The target is a tetratricopeptide repeat protein from Actinomycetes.

Target sequence: LGTEHPDTLKSRSNLAYAYQSVGRLDEAIPLYESVLSDSERKQGTEHPDTLKSRSNLAYAYQSVGRLDEAIPLYDIVLTVSEVILGTEHPDTLKSRSNLAY

Starting antibody Fv, with its heavy (H:) and light (L:) chains each numbered sequentially: VH: DVQLQESGPSLVKPSQTLSLTCSVTGDSVSSTRNSWIRKFPGNRLEYMGYVRNDGSTYYNPSLKSRISITRDTSKNQYYLDLNSVTTEDTATYYCANRALVYWGQGTLVTVSA VL: DIVLTQSPATLSVTPGNSVSLSCRASQSVGGLLHWYQQKSHESPRLLIKFASSLVSGIPSRFSGSGSGTDFTLSINSVETEDFGMYFCQQAQSFPFTFGGGTKLEIK

The predicted pose of the binder on its target:
């Protein structure tokens, strides 16, 4: 499977999350960056996995004090969430209720 | 259904403060970003600024010293104050929310001596 | 500020024909580019979100493409109700900015 296949992206996201969970943020951040980039290209900006990846990267940046990098990511998540909430059917919104912010 | 409606004066004299109100129904001003945008003669649009759901504000640097955006969550309204206006501030003013998904119908404000 | 340059400024078309409108950004905005339609005496209406996602309720003859700096709005088989102004807007970096618009008018 290629690095951009959804199953591969999920596995890499899980690995980044595991690194983050044990405090290995220097290893988590590059992996999150790669997953976000690939997820955005393959799945699109609106996809729940892309939003989760962006939120996870923002949290990782925040955790190491890189606020200048975290804040823009949170703002994008908020923008995407607001557009989705304003333009999609309520049933679709329920399936996206796990959007981080 | 989300609806936004601008209200305020249609004529303001130079050096005065332009004050507008956006009344929101079908949505809460505390649940979304609330923005002001203006459209100049000649169809140029400018994003003026917004107030976030937590109350913090962000202003276009071109307007920073003159602009204030506030809200009243109990009235479900938010407001634009633009100080020291000149004829170059003549424009149609829009309120909008949800990252510009919903717009009011706009109100033309003319700044003239 | 990120400058969005729309071309052409005016596009004359006979109903039934297809058109493409261009929006070019001065630096990358990724996929955070939206397209609005504004008819005379109306407020802007969101057509395309995130460069290529058609908003619910917008006719399927509208489509968007592009990422980064070069974006296109396409209208297949233009209808008389489509005439008006079209604006692109970037949401990547504050202050958010709009293009100068393309006026779509009857030929």
């Amino acid at each position: 499977l290629g690095t951009e296949h959804p199953d591969t992206l999920k596995s890499r996201s899980n690995l980044a999350y595991a690194y983050q969970s044990v405090g290995r943020l220097d290893e988590a951040i590059p992996l999150y960056e790669s997953v976000l980039s690939d997820s955005e290209r393959k799945q699109g900006t609106e996809h729940p996995d892309t939003l989760k990846s962006r939120s996870n990267l923002a949290y990782a940046y925040q955790s190491v004090g890189r606020l200048d990098e975290a804040i823009p990511l949170y703002d994008i998540v908020l923008t995407v969430s607001e557009v989705i909430l304003g333009t999609e059917h309520p049933d679709t919104l329920k399936s996206r209720s796990n959007l981080a912010y | 259904d989300v609806q936004l409606q601008e209200s305020g004066p249609s004529l303001v004299k130079p050096s005065q403060t332009l004050s507008l109100t956006c009344s929101v129904t079908g949505d809460s001003v505390s649940s979304t970003r609330n923005s002001w945008i203006r459209k100049f003669p000649g169809n140029r649009l400018e994003y003026m600024g917004y107030v976030r759901n937590d109350g913090s504000t962000y202003y276009n640097p071109s307007l920073k010293s003159r602009i204030s955006i506030t809200r009243d969550t109990s009235k479900n309204q938010y407001y634009l104050d633009l100080n020291s206006v000149t004829t170059e501030d003549t424009a149609t003013y829009y309120c909008a929310n949800r990252a510009l998904v919903y717009w009011g119908q706009g109100t033309l404000v003319t700044v003239s001596a | 500020d990120i400058v969005l340059t729309q071309s052409p400024a005016t596009l004359s078309v006979t109903p039934g024909n297809s058109v493409s409108l261009s929006c070019r950004a001065s630096q990358s905005v990724g996929g955070l580019l939206h397209w609005y339609q504004q008819k005379s005496h109306e407020s802007p209406r969101l057509l395309i979100k995130f460069a290529s996602s058609l908003v619910s309720g917008i006719p399927s003859r509208f489509s968007g493409s592009g990422s980064g700096t070069d974006f296109t709005l396409s209208i297949n088989s233009v209808e008389t109700e489509d005439f008006g102004m079209y604006f692109c807007q970037q949401a990547q970096s504050f202050p958010f900015t709009f293009g100068g618009g393309t006026k779509l008018e009857i030929k």

Every structure and every change in binding described here is a computed prediction, not a measurement.

We begin with L:F94S, in CDR-L3, and the candidate is predicted to bind better. The starting antibody has no reliable modelled placement on the target, so we have no earlier contacts to compare. The serine itself makes no consistent contact. Removing a bulky ring may let the neighboring loops settle, but the contacts cannot tell us. This becomes the working design.

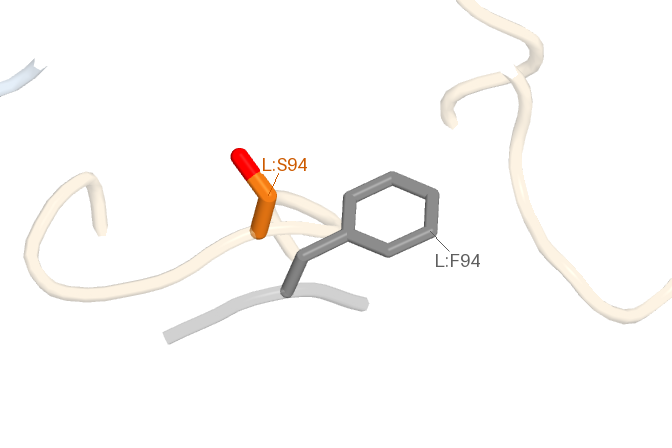
L:F94S, with the old side chain in gray and the new in orange; target residues are blue in these close-ups, but none is near enough to appear here. Dashes in these pictures mark polar contacts in a single prediction; only those that persist from model to model count as bonds in the text.

With H:R52K, in CDR-H2, computed binding goes up. The arginine forms a salt bridge with target D75, whereas the lysine only grazes target L78. The charge stays positive while an ion pair disappears, so the contacts do not explain the gain. We carry the lysine forward.

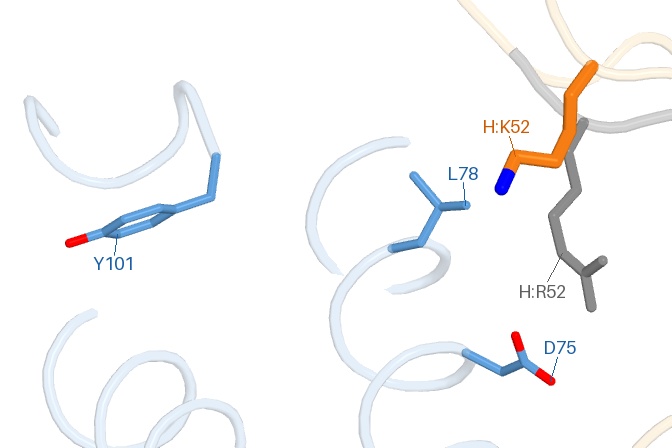
H:R52K, with target D75, L78 and Y101.

The mutation L:A91V, in CDR-L3, gives a poorer predicted binder. Alanine lightly touches target I76 and T79, and the larger, branched valine packs against T79. Elsewhere, L:F50 gains packing on target T45 and loses it on I84. Perhaps the added bulk shifts the fit in a way that these particular surroundings accommodate badly. The working design keeps alanine.

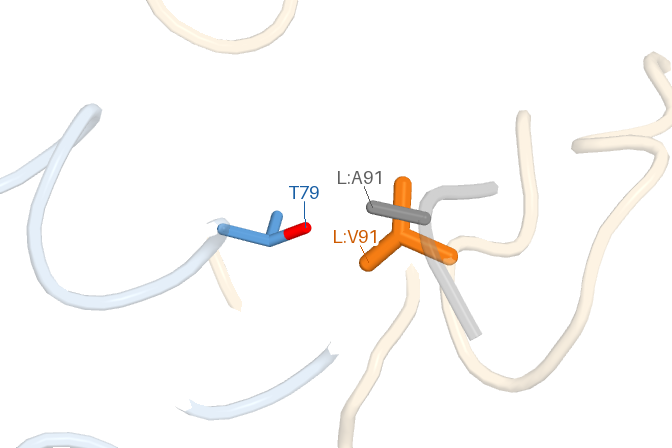
L:A91V, with target T79.

Next comes L:G31Y+L:L32V+L:F96L, which is predicted to bind far worse. In the working design, CDR-L1 brushes target T45 with L:G31 and packs against T45 and I76 with L:L32, while L:F96 in CDR-L3 just reaches T79. The candidate adds a large ring and shrinks two hydrophobic side chains, and the model no longer places it with confidence. We cannot single out a cause, and all three mutations are dropped.

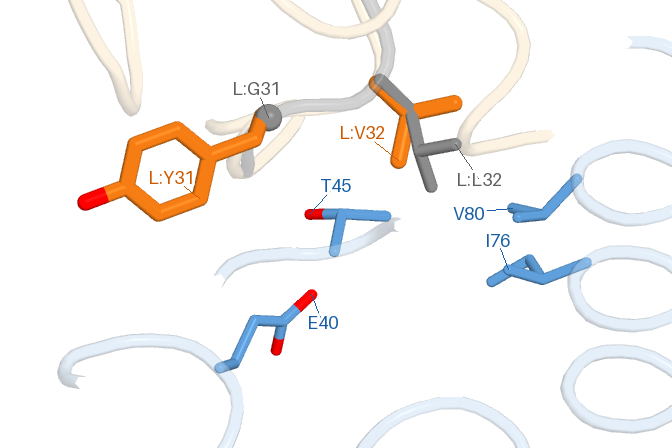
L:L32V and L:G31Y, laid onto the earlier design's pose, with target E40, T45, I76 and V80.

On its own, L:F96W is computed to be favorable. Where phenylalanine only skims target T79, tryptophan packs against it. The broader indole ring plausibly closes a gap over this helical threonine, whose methyl group offers some nonpolar surface. Tryptophan joins the working design.

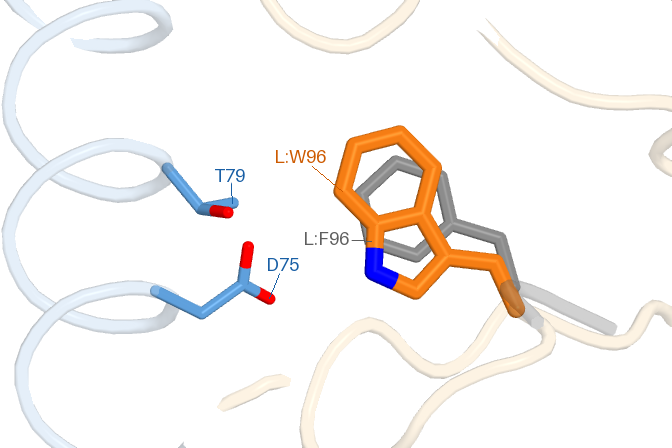
L:F96W, with target D75 and T79.

Back in CDR-L1, L:G31Q leaves computed binding about the same. Glycine makes glancing contact with target E40 and T45. Glutamine hydrogen bonds to the backbone of both, and to the T45 side chain as well. Such bonds may do little more than repay the cost of displacing water and ordering a flexible side chain. The working design is unchanged.

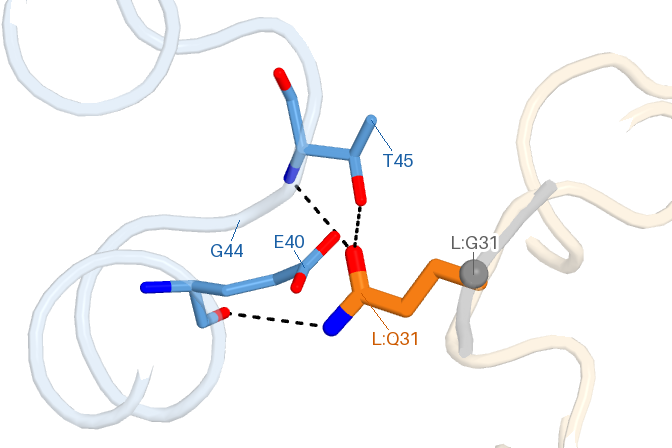
L:G31Q, with target E40, G44 and T45.

The candidate H:A99R, in CDR-H3, is far less likely to bind, by the model. Alanine packs against target T79 and E82, and with arginine there is no dependable pose. A positive charge near a glutamate sounds attractive, but the likely problem is space: a methyl group fits against the helix where a long side chain may not. Alanine stays.

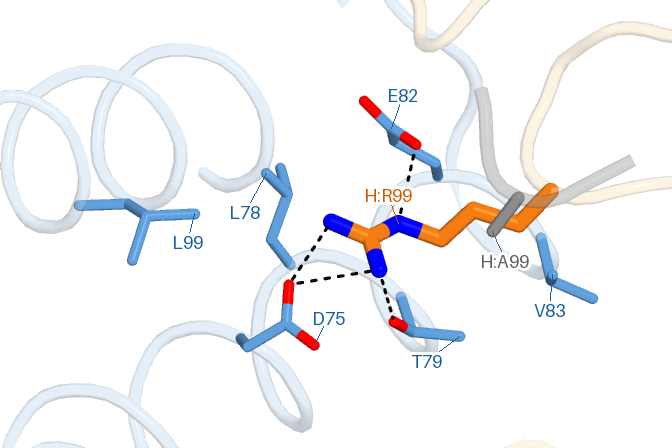
H:A99R, with target D75, L78, T79, E82, V83 and L99.

For H:T32R+H:Y50F+L:F50G, computed binding goes down sharply. Beforehand, H:T32 in CDR-H1 hydrogen bonds to target E82, and H:Y50 in CDR-H2 lies at the fringe of D75. L:F50, in CDR-L2, packs against T45, E46, V80 and V83. Afterward the model cannot settle on a placement. Losing that well-connected ring is a reasonable suspect, although this candidate does not separate the three effects. None is kept.

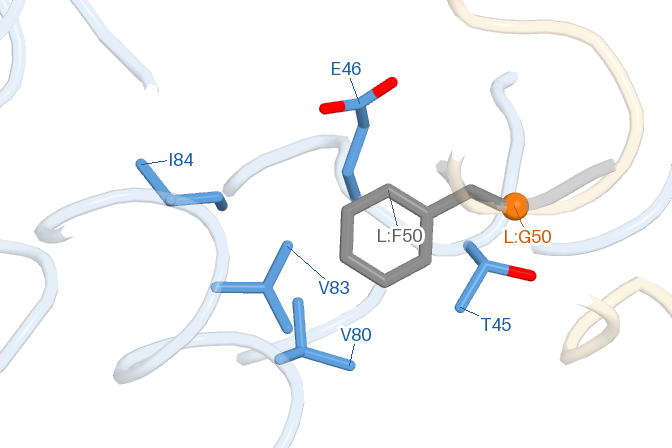
L:F50G, laid onto the earlier design's pose, with target T45, E46, V80, V83 and I84.

H:R33G, in CDR-H1, is computed to be strongly unfavorable. This arginine packs against target L78 and E82, hydrogen bonds to T79, and holds E82 through both a salt bridge and a backbone hydrogen bond. Glycine has no side chain to offer, and the predicted pose becomes uncertain. Arginine seems to suit this helix because it pairs a long stem for packing with a charged, hydrogen-bonding tip. We retain it.

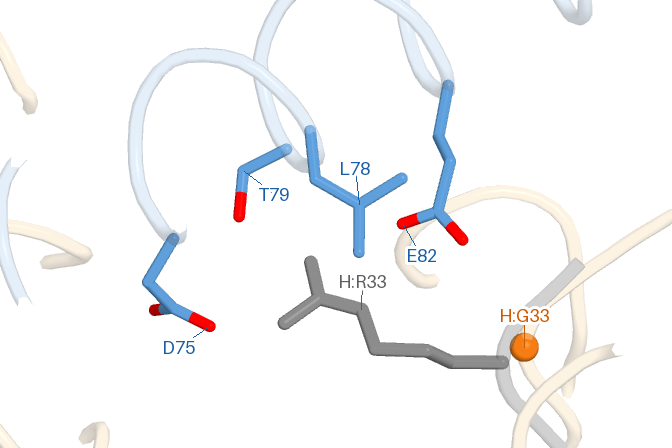
H:R33G, laid onto the earlier design's pose, with target D75, L78, T79 and E82.

With L:F50H we get a much poorer predicted binder. Histidine packs against the same target residues as phenylalanine, namely T45, E46, V80 and V83, and even adds a hydrogen bond to E46. Next door, L:K49 loses its hydrogen bond to target T87. These changes alone hardly account for so large a drop. One reading is that a smaller, polar ring is costly to bury against two valines. Phenylalanine remains.

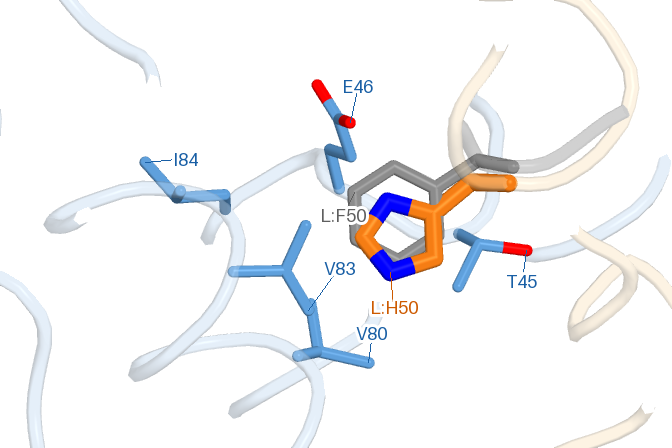
L:F50H, with target T45, E46, V80, V83 and I84.

The combination H:Y102L+L:G31Q+L:A91V is predicted to bind better. In CDR-H3, the tyrosine packs on target G86 and hydrogen bonds to its backbone, while the replacing leucine has no lasting contact. L:Q31 again turns light touches into hydrogen bonds with target E40 and T45, and L:V91 again packs on T79. Elsewhere, L:K49 gains packing on target E46 but loses its hydrogen bond to T87, H:A99 stops packing on E82, and L:L32 stops packing on T45.

Recall that the glutamine alone was neutral and the valine alone, in an earlier background, was unfavorable in the predictions. The leucine has not been tried alone, so we cannot credit any one mutation, and their effects may depend on each other. All three enter the working design.

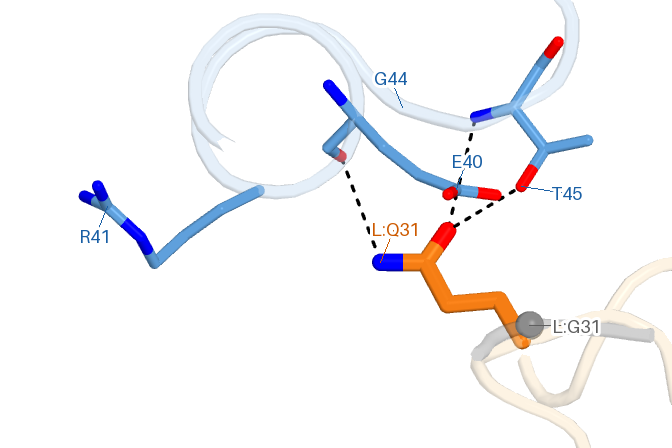
L:G31Q, with target E40, R41, G44 and T45.

L:F50A is predicted to bind far worse. The phenyl ring spans target loop residues T45 and E46 and helix residues V80 and V83, and cutting it back to a methyl leaves no trustworthy pose. Together with the histidine result, this suggests that the site needs both size and hydrophobicity. We stay with phenylalanine.

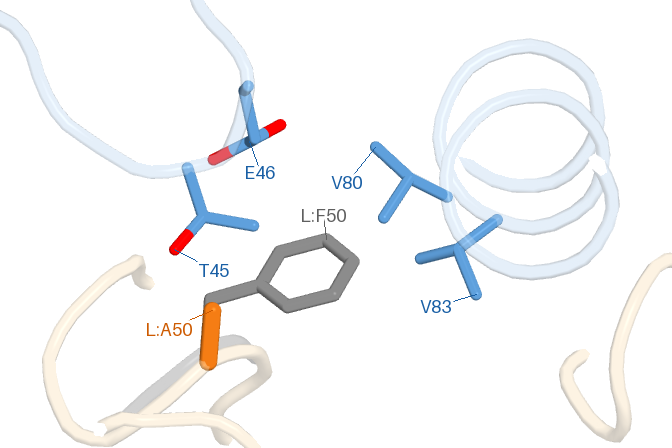
L:F50A, laid onto the earlier design's pose, with target T45, E46, V80 and V83.

Further along CDR-L2, L:S56N is computed to be roughly neutral. Serine grazes target T87, and asparagine grazes T87 and P90. Both are small polar residues at what appears to be the rim of the interface, where little is buried either way. Serine is kept.

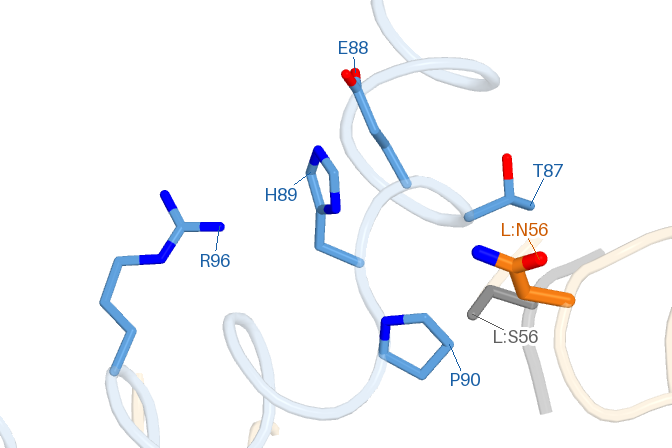
L:S56N, with target T87, E88, H89, P90 and R96.

Computed binding is also essentially level with L:G30S, in CDR-L1. Glycine has no persistent target contact, while serine hydrogen bonds to target E40. Water probably serves that glutamate about as well as the new hydroxyl does. The mutation is not adopted.

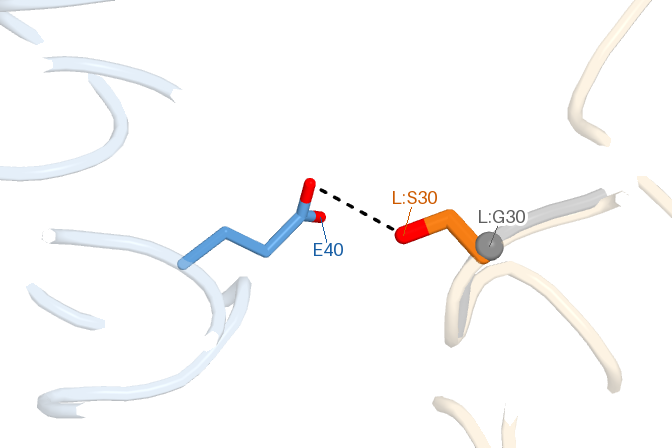
L:G30S, with target E40.

L:K49G, in the framework beside CDR-L2, makes the antibody much less likely to bind, by the model. Lysine forms a salt bridge with target E46 and packs against E46, V83 and T87. With glycine, the model finds no convincing placement. The loss of both charge pairing and packing is the likely reason, so lysine stays.

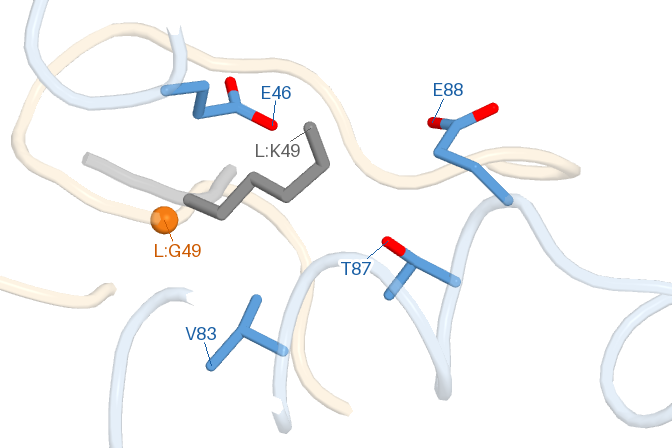
L:K49G, laid onto the earlier design's pose, with target E46, V83, T87 and E88.

The best design overall therefore carries H:R52K+H:Y102L+L:G31Q+L:A91V+L:F94S+L:F96W. It is predicted to bind far better than the start, and its modelled interface is confident.

Final sequence: VH: DVQLQESGPSLVKPSQTLSLTCSVTGDSVSSTRNSWIRKFPGNRLEYMGYVKNDGSTYYNPSLKSRISITRDTSKNQYYLDLNSVTTEDTATYYCANRALVLWGQGTLVTVSA VL: DIVLTQSPATLSVTPGNSVSLSCRASQSVGQLLHWYQQKSHESPRLLIKFASSLVSGIPSRFSGSGSGTDFTLSINSVETEDFGMYFCQQVQSSPWTFGGGTKLEIK

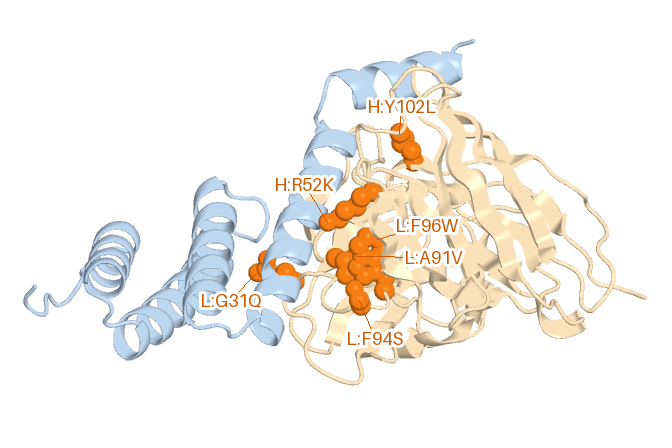
The final complex, with the target in pale blue, the antibody in pale orange and the side chains that differ from the start as orange spheres.

So what does this target want? The predictions favor a binder that covers the helical stretch from target D75 to T87 together with the loop at T45 and E46. They favor long, positive side chains at its acidic residues: H:R33 pairs with D75 and E82 in the final model, and L:K49 with E46. They also favor a large nonpolar ring at L:F50, against target V80 and V83. Around target T79, the preferred packing comes from tryptophan at L:96 and a small residue at H:99, with L:V91 favored only in combination. H:T32 and L:S53 add hydrogen bonds to target E82 and E46, and H:V101 packs on V83, G86 and T87, though none of these is tested alone.

The predictions argue against stripping away either charged anchor, making L:F50 small or polar, or crowding H:A99 with arginine. Extra hydrogen bonds near target E40 bring little predicted gain by themselves.